# Reshaping a minibinder for a Planctomycetia protein

The target is a Planctomycetia protein annotated as "Signal peptide prediction", possibly just one domain of it.

Target sequence: MDQILRFLRLIWAGPNSLLGLVAGLLTLISGGRVQIRRGVLEFHGGFSQWLLDRWQVFGLTLGHTILGTTPTALDLVRDHEHVHVRQYERWGPLFLPAYGWCSLVAWWTGRRAYRDNYFERQAYGDEE

The starting minibinder, 78 residues long: DSREQVKELFDQMERWGMDMNEIAEKAAKKAPSIPHLPPPPYDSSEELFNFFDEKLSDEQMEEFLYYLKEVLREWLAQ

Backbone model:
Amino acid sequence: MDQILRFLRLIWAGPNSLLGLVAGLLTLISGGRVQIRRGVLEFHGGFSQWLLDRWQVFGLTLGHTILGTTPTALDLVRDHEHVHVRQYERWGPLFLPAYGWCSLVAWWTGRRAYRDNYFERQAYGDEE
Amino acid sequence: DSREQVKELFDQMERWGMDMNEIAEKAAKKAPSIPHLPPPPYDSSEELFNFFDEKLSDEQMEEFLYYLKEVLREWLAQ
């Protein structure tokens, strides 16, 4: 049963994971590296570092892939980003639209679009 | 390796223009086995790392790394 459920979660988040794999390929071509942690592909260096340094973000989750700046940055944020992995498994292709909606609602109500987004509050452990 | 990880974090903080000295001081104050050594103000990640690399044992560096990560997680969660 667990293998079937894991396979279904992989397929459901698959479109987002594909975006992550494209970014991952760009990372590998540009001198970055890949590692596997908790069943997730984690990319760092190269394109991943360049992109994340531009936005000053330690990690970025796309389905079952995570981009980070360095291996140490990935270690630092791994628990946070794996909450996003579970969110991708639940919401599938709808996660990014739902995330965008939650950021819009937060901004519209005078709150911070990133930090007060429901999905980010969950990943930071703000639980209310 | 704790020393390499600390260097990576300092280098990243420098690239982002973060206040490395403040963050490193907060981490050092939290670490129980590190003597109270406020670092001099340093302009580069290399200078700051070399200060701690000279002063700390391997065990102390591992402890410093633990608290450095904790302070950075707090910084990110603001």

The site combines target loop residues (Gln56, Val57, Phe58, Thr69, Arg115) with helical ones (Asp53, Thr72, Asp75, Leu76, Tyr124). The binder meets them with helices 1 and 4.

Each variant is compared with the baseline, the best design up to that point. All structures and effects come from computation, with no experimental measurement.

## p.Arg73Lys/p.Gln78Ala

What do lysine in helix 4 and a terminal alanine do?

Prediction: The modelled interaction gets weaker. Binder residue 73 trades its hydrogen bond and packing with target Leu76 for a backbone bond to target Tyr124. The binder shifts, and its formerly loose terminus bonds to the backbone of target Thr61, apparently without making up the loss.

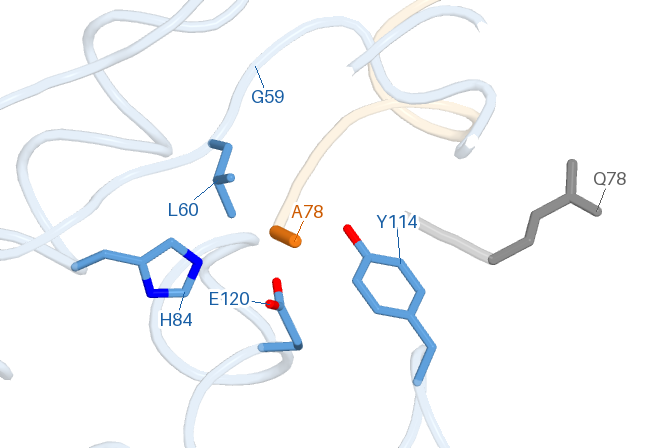
The p.Gln78Ala change, with the old binder overlaid on the new pose: old side chain gray, new orange, and target residues including Leu60 and Tyr114 blue. In every panel, a dashed line is a polar contact in that particular model; some don't hold up in repeat predictions, and the text doesn't count them.

## p.Lys69Arg/p.Leu76Val

How does helix 4 take arginine and valine?

Prediction: The pair is expected to diminish binding. Binder residue 69, previously peripheral, forms a salt bridge with target Asp75. Binder Val76 still touches target Phe58 and now rests against Tyr124, but loses the backbone hydrogen bond to it. An added salt bridge guarantees no net gain.

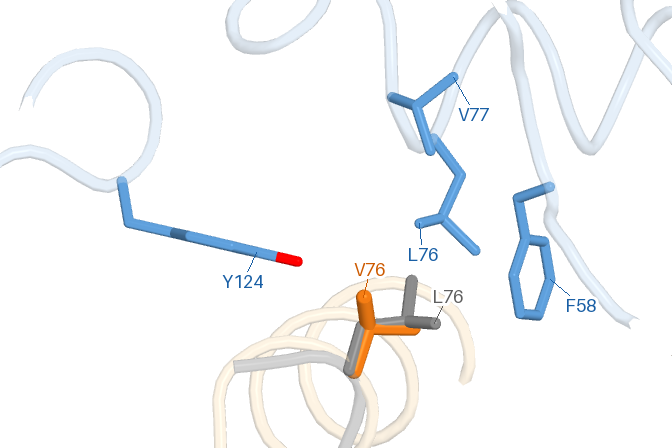
The p.Leu76Val change beside target Phe58, Val77 and Tyr124.

## p.Gln12Trp

Does tryptophan suit position 12 in helix 1?

Prediction: The change is deleterious in the model. Glutamine lies against target Phe58 and Thr69 and hydrogen-bonds to the latter. Tryptophan gives this up to reach target Leu76, suggesting that polar fit matters more here than bulk.

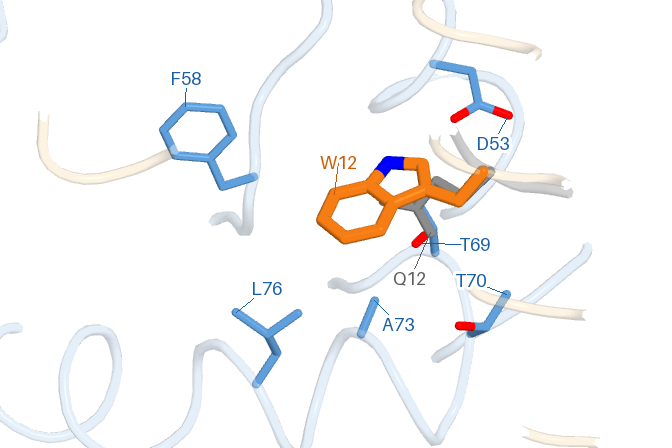
The p.Gln12Trp change with target Phe58, Thr69 and Leu76.

## p.Gln5Tyr/p.Ala77Gln

What follows from larger side chains near both ends of the binder?

Prediction: The modelled interaction gets much weaker. Binder residue 5 still meets target Thr72, and residue 77 keeps its backbone bond to target Arg115 and its contact with Tyr124. The contacts leave this drop unexplained.

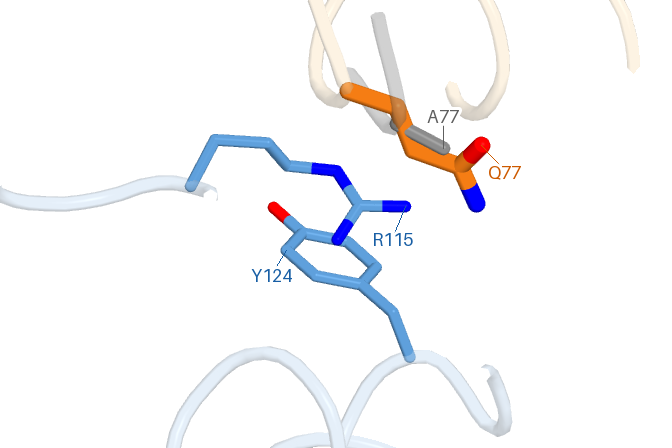
The p.Ala77Gln change near target Arg115 and Tyr124.

## p.Arg73Phe/p.Ala77Val

What if helix 4 becomes more hydrophobic?

Prediction: These changes are expected to be deleterious. Binder Phe73 reaches target Tyr124 but cannot make arginine's hydrogen bond to the target Leu76 backbone. Val77 keeps alanine's partners. Nearby, binder Leu72 loses its packing and binder Leu76 its bond to target Tyr124.

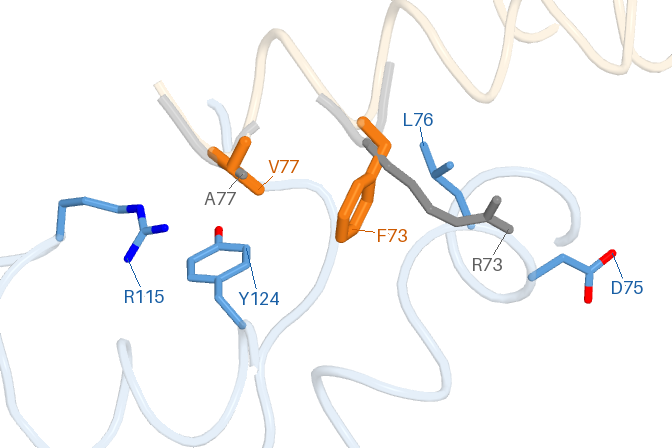
The p.Arg73Phe/p.Ala77Val changes with target Leu76, Arg115 and Tyr124.

## p.Arg15Tyr

How does tyrosine compare with arginine in helix 1?

Prediction: The computed effect is neutral, and the baseline stays. The salt bridge to target Asp53 disappears while the packing remains. Binder Gln12 gains a hydrogen bond to that aspartate, which may compensate.

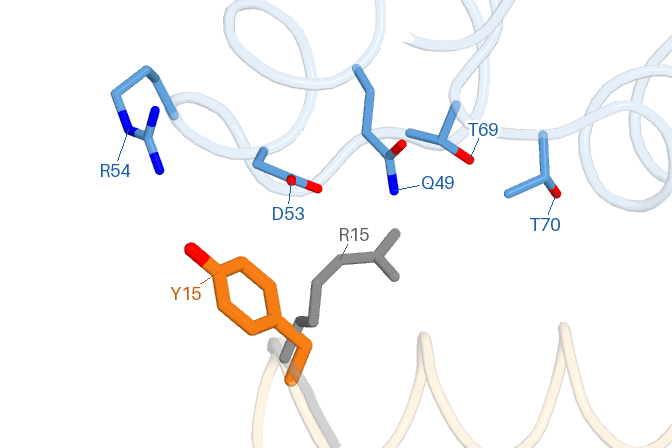
The p.Arg15Tyr change near target Gln49 and Asp53.

## p.Arg73Phe

What does phenylalanine 73 do alone?

Prediction: The modelled interaction is about as strong as before, and the change is not kept. New packing against target Tyr124 seems to offset the lost bond to the target Leu76 backbone. This points to binder Val77 as the liability in the earlier pair.

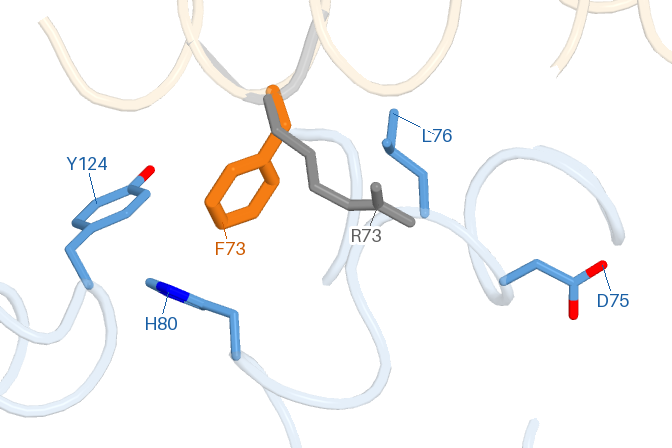
The p.Arg73Phe change beside target Leu76 and Tyr124.

## p.Arg15Lys/p.Leu76Met

What comes of a conservative swap in each contacting helix?

Prediction: The pair is expected to boost binding and becomes the baseline. Binder Lys15 preserves the salt bridge to target Asp53, and Gln12 gains a hydrogen bond there. Binder Met76 keeps leucine's contacts and adds target Val77, plausibly through its longer, flexible chain. Neither change can be credited alone.

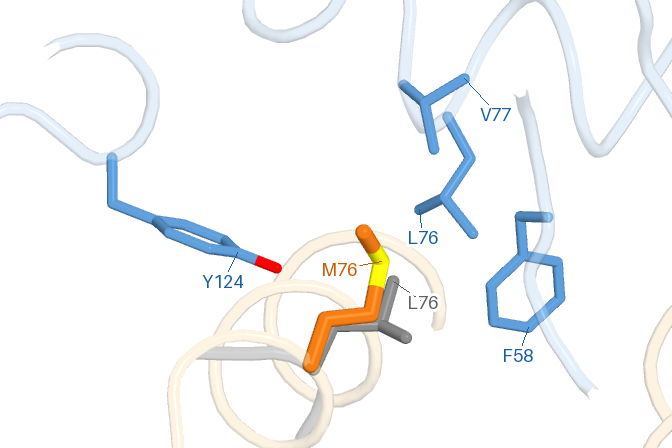
The p.Leu76Met change among target Phe58, Val77 and Tyr124.

## p.Gln5Glu/p.Gln12Phe

How does helix 1 respond to replacing these glutamines?

Prediction: Modelled binding diminishes. Binder Glu5 stays against target Thr72. Phe12 covers target Phe58, Thr69 and Thr70, but its ring cannot supply glutamine's hydrogen bonds to Asp53 and Thr69. Binder Trp16 also loses hold of target Asp53.

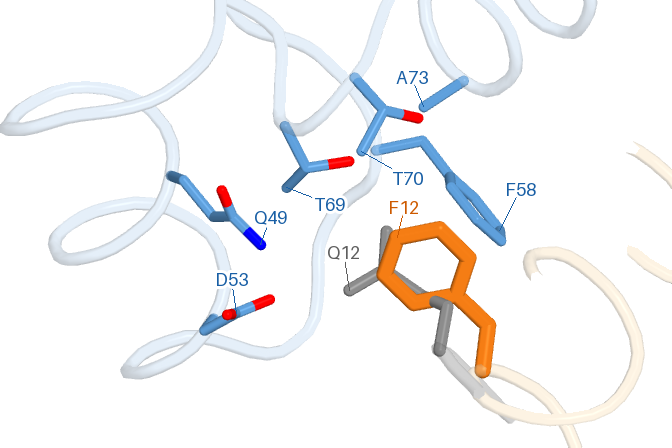
The p.Gln12Phe change with target Asp53, Phe58, Thr69 and Thr70.

## p.Lys69Ile/p.Gln78Met

Do hydrophobic residues suit helix 4 and the terminus?

Prediction: The pair is computed to be strongly deleterious. Binder Ile69 touches target Leu76 as lysine does, while the once loose residue 78 engages target Leu60, Thr61 and Tyr99. The binder moves, separating Met76 from target Phe58 and Ala77 from target Arg115 and Tyr124, probably a costly exchange.

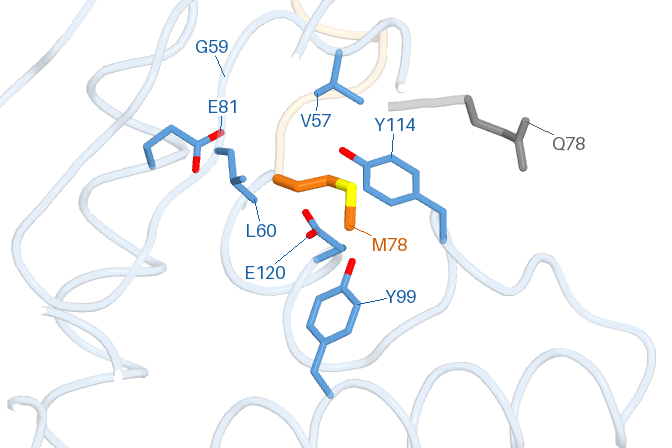
The p.Gln78Met change near target Leu60 and Tyr99, with the old binder overlaid on the new pose.

## p.Leu9Ile/p.Ala77Ile

What does an isoleucine in each contacting helix do?

Prediction: The modelled interaction becomes far weaker. Binder residue 9 retains target Thr72, and residue 77 retains target Arg115 and Tyr124, so the contacts offer no explanation. Once again, though, a decline accompanies a larger residue at 77.

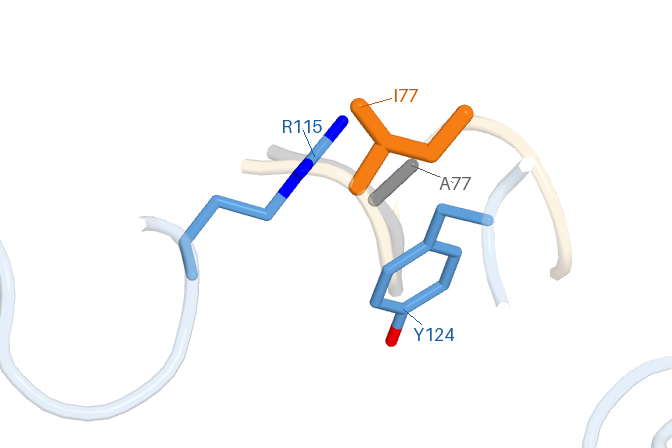
The p.Ala77Ile change beside target Arg115 and Tyr124.

## p.Leu9Phe

How does an aromatic ring fare at position 9 of helix 1?

Prediction: It is expected to be neutral, so leucine stays. Leucine touches only target Thr72, whereas phenylalanine also reaches target Phe58 and Leu76. Broader contact need not mean stronger predicted binding.

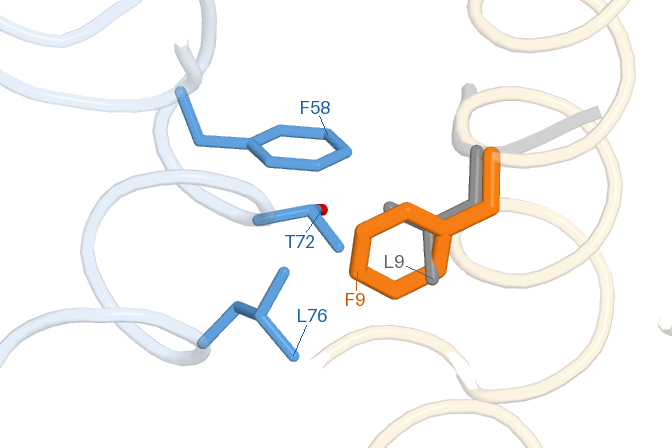
The p.Leu9Phe change with target Phe58, Thr72 and Leu76.

## p.Lys15Arg/p.Trp16Tyr

What if arginine returns to helix 1 with tyrosine next door?

Prediction: The modelled interaction gets stronger, and both changes enter the baseline. Binder Arg15 maintains the salt bridge to target Asp53. Tyr16 keeps tryptophan's contacts with target Asp53, Gln56, Val57 and Phe58, adding hydrogen bonds to the Leu52 and Val57 backbones. Its hydroxyl can both donate and accept, which may suit this spot. Binder Met18 also settles against target Phe58.

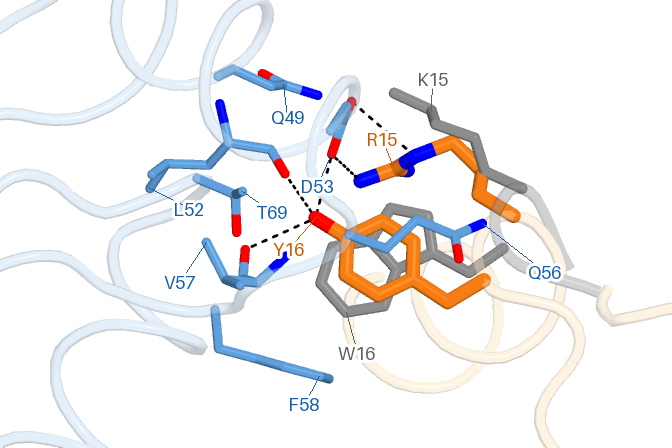
The p.Lys15Arg/p.Trp16Tyr changes among target Leu52, Asp53, Val57 and Phe58.

## p.Tyr16Trp/p.Ala77Asn

What happens when tryptophan returns alongside asparagine in helix 4?

Prediction: Computed binding diminishes sharply. Binder Trp16 lacks tyrosine's bonds to the target Leu52 and Val57 backbones. Binder Asn77 adds a hydrogen bond to target Arg115 but loses alanine's packing with Tyr124. Either change could be responsible.

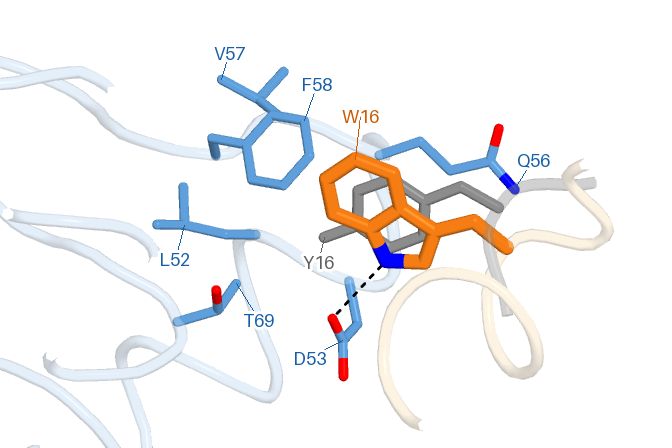
The p.Tyr16Trp change near target Leu52, Asp53 and Val57.

## p.Leu9Tyr/p.Arg73Asn

How do uncharged polar groups fare at these positions in helices 1 and 4?

Prediction: Together they are highly deleterious in the model. Binder Tyr9 adds a bond to the target Thr72 backbone and contact with target Leu76. The shorter Asn73 loses arginine's bond to that leucine's backbone, and binder Gln12 stops packing against target Thr69. These losses may outweigh the additions.

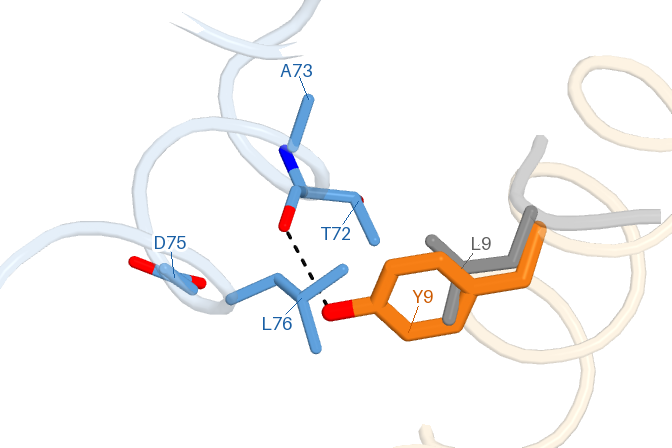
The p.Leu9Tyr change beside target Thr72 and Leu76.

## p.Gln5Tyr/p.Tyr16Gln

What if glutamine and tyrosine trade places in helix 1?

Prediction: The swap weakens the modelled interaction. Binder Tyr5 only grazes target Thr72, where glutamine sat snugly. Gln16 still bonds to target Asp53 and Val57, but lacks tyrosine's bond to Leu52 and its packing against Val57, hinting that the ring's shape matters too.

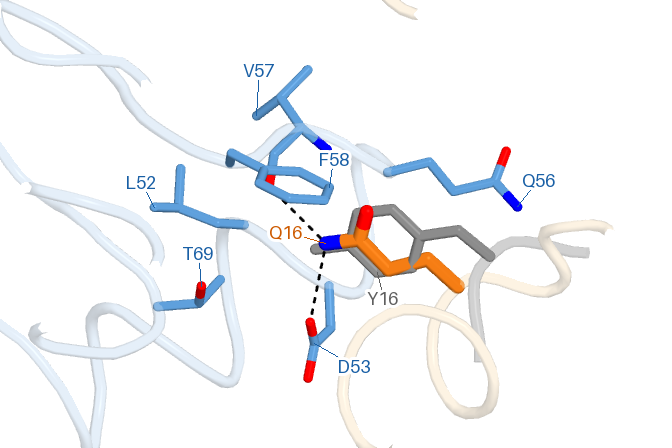
The p.Tyr16Gln change with target Leu52, Asp53 and Val57.

## p.Leu72Ile

Does side-chain branching matter at this helix 4 position?

Prediction: Modelled binding holds about steady, and leucine remains. Isoleucine keeps the contact with target Leu76 and adds target Phe58, so either hydrophobic shape seems acceptable.

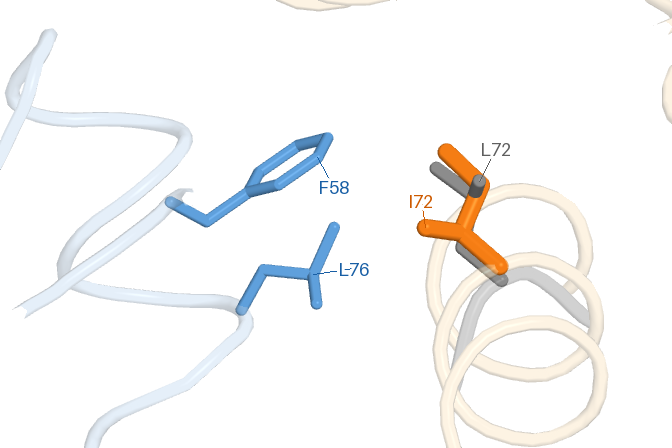
The p.Leu72Ile change beside target Phe58 and Leu76.

## p.Lys69Phe

How does a ring compare with lysine in helix 4?

Prediction: The change is expected to be beneficial and joins the baseline. Lysine packs only against target Leu76, while phenylalanine spans target Thr72, Asp75 and Leu76, probably covering that helical surface better. Binder Gln5 gains a hydrogen bond to target Asp75, and binder Met76 regains target Val77.

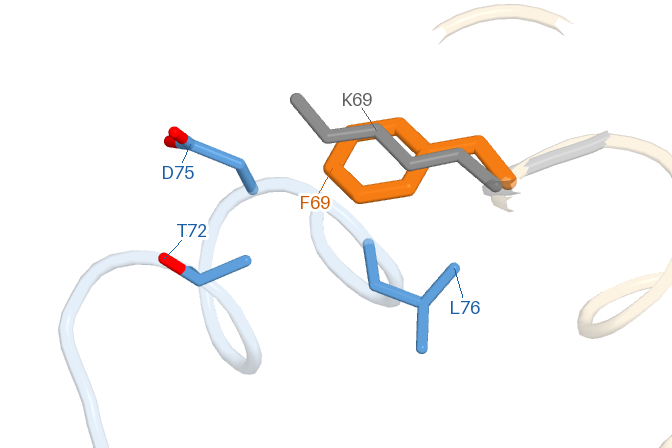
The p.Lys69Phe change with target Thr72, Asp75 and Leu76.

## The resulting design: p.Trp16Tyr/p.Lys69Phe/p.Leu76Met

The best design overall carries these changes, with position 15 back at arginine. Its predicted interaction is far stronger than the starting design's, and its interface is modelled with confidence.

Final sequence: DSREQVKELFDQMERYGMDMNEIAEKAAKKAPSIPHLPPPPYDSSEELFNFFDEKLSDEQMEEFLYYLFEVLREWMAQ

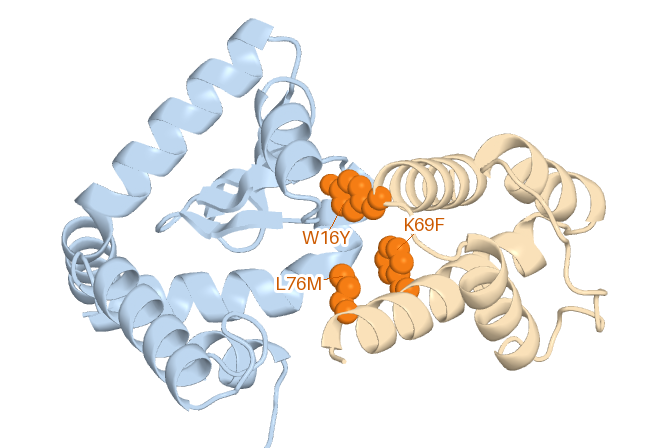
The final complex, with the target pale blue, the binder pale orange and side chains that differ from the start as orange spheres.

## What this target wants from a binder

On helix 1, the predictions favor well-placed polar groups: Tyr16 to combine ring packing with bonds to the target backbone, and Gln12 to bond with target Thr69. Arg15 pairs with target Asp53, although that charge appears dispensable. Binder Gln5, Glu8 and Leu9 surround target Thr72.

On helix 4, they favor hydrophobic coverage: Phe69 and Leu72 against target Leu76, and Met76 against target Phe58 and Val77. Binder Arg73 bonds to the target backbone, and a small Ala77 sits by target Arg115 and Tyr124.

The predictions argue against aromatic residues at binder position 12 and against enlarging Ala77, since every variant doing either fares worse, although changes at 77 always come paired with another. They also disfavor both variants that give the terminus new contacts while shifting the binder on its site.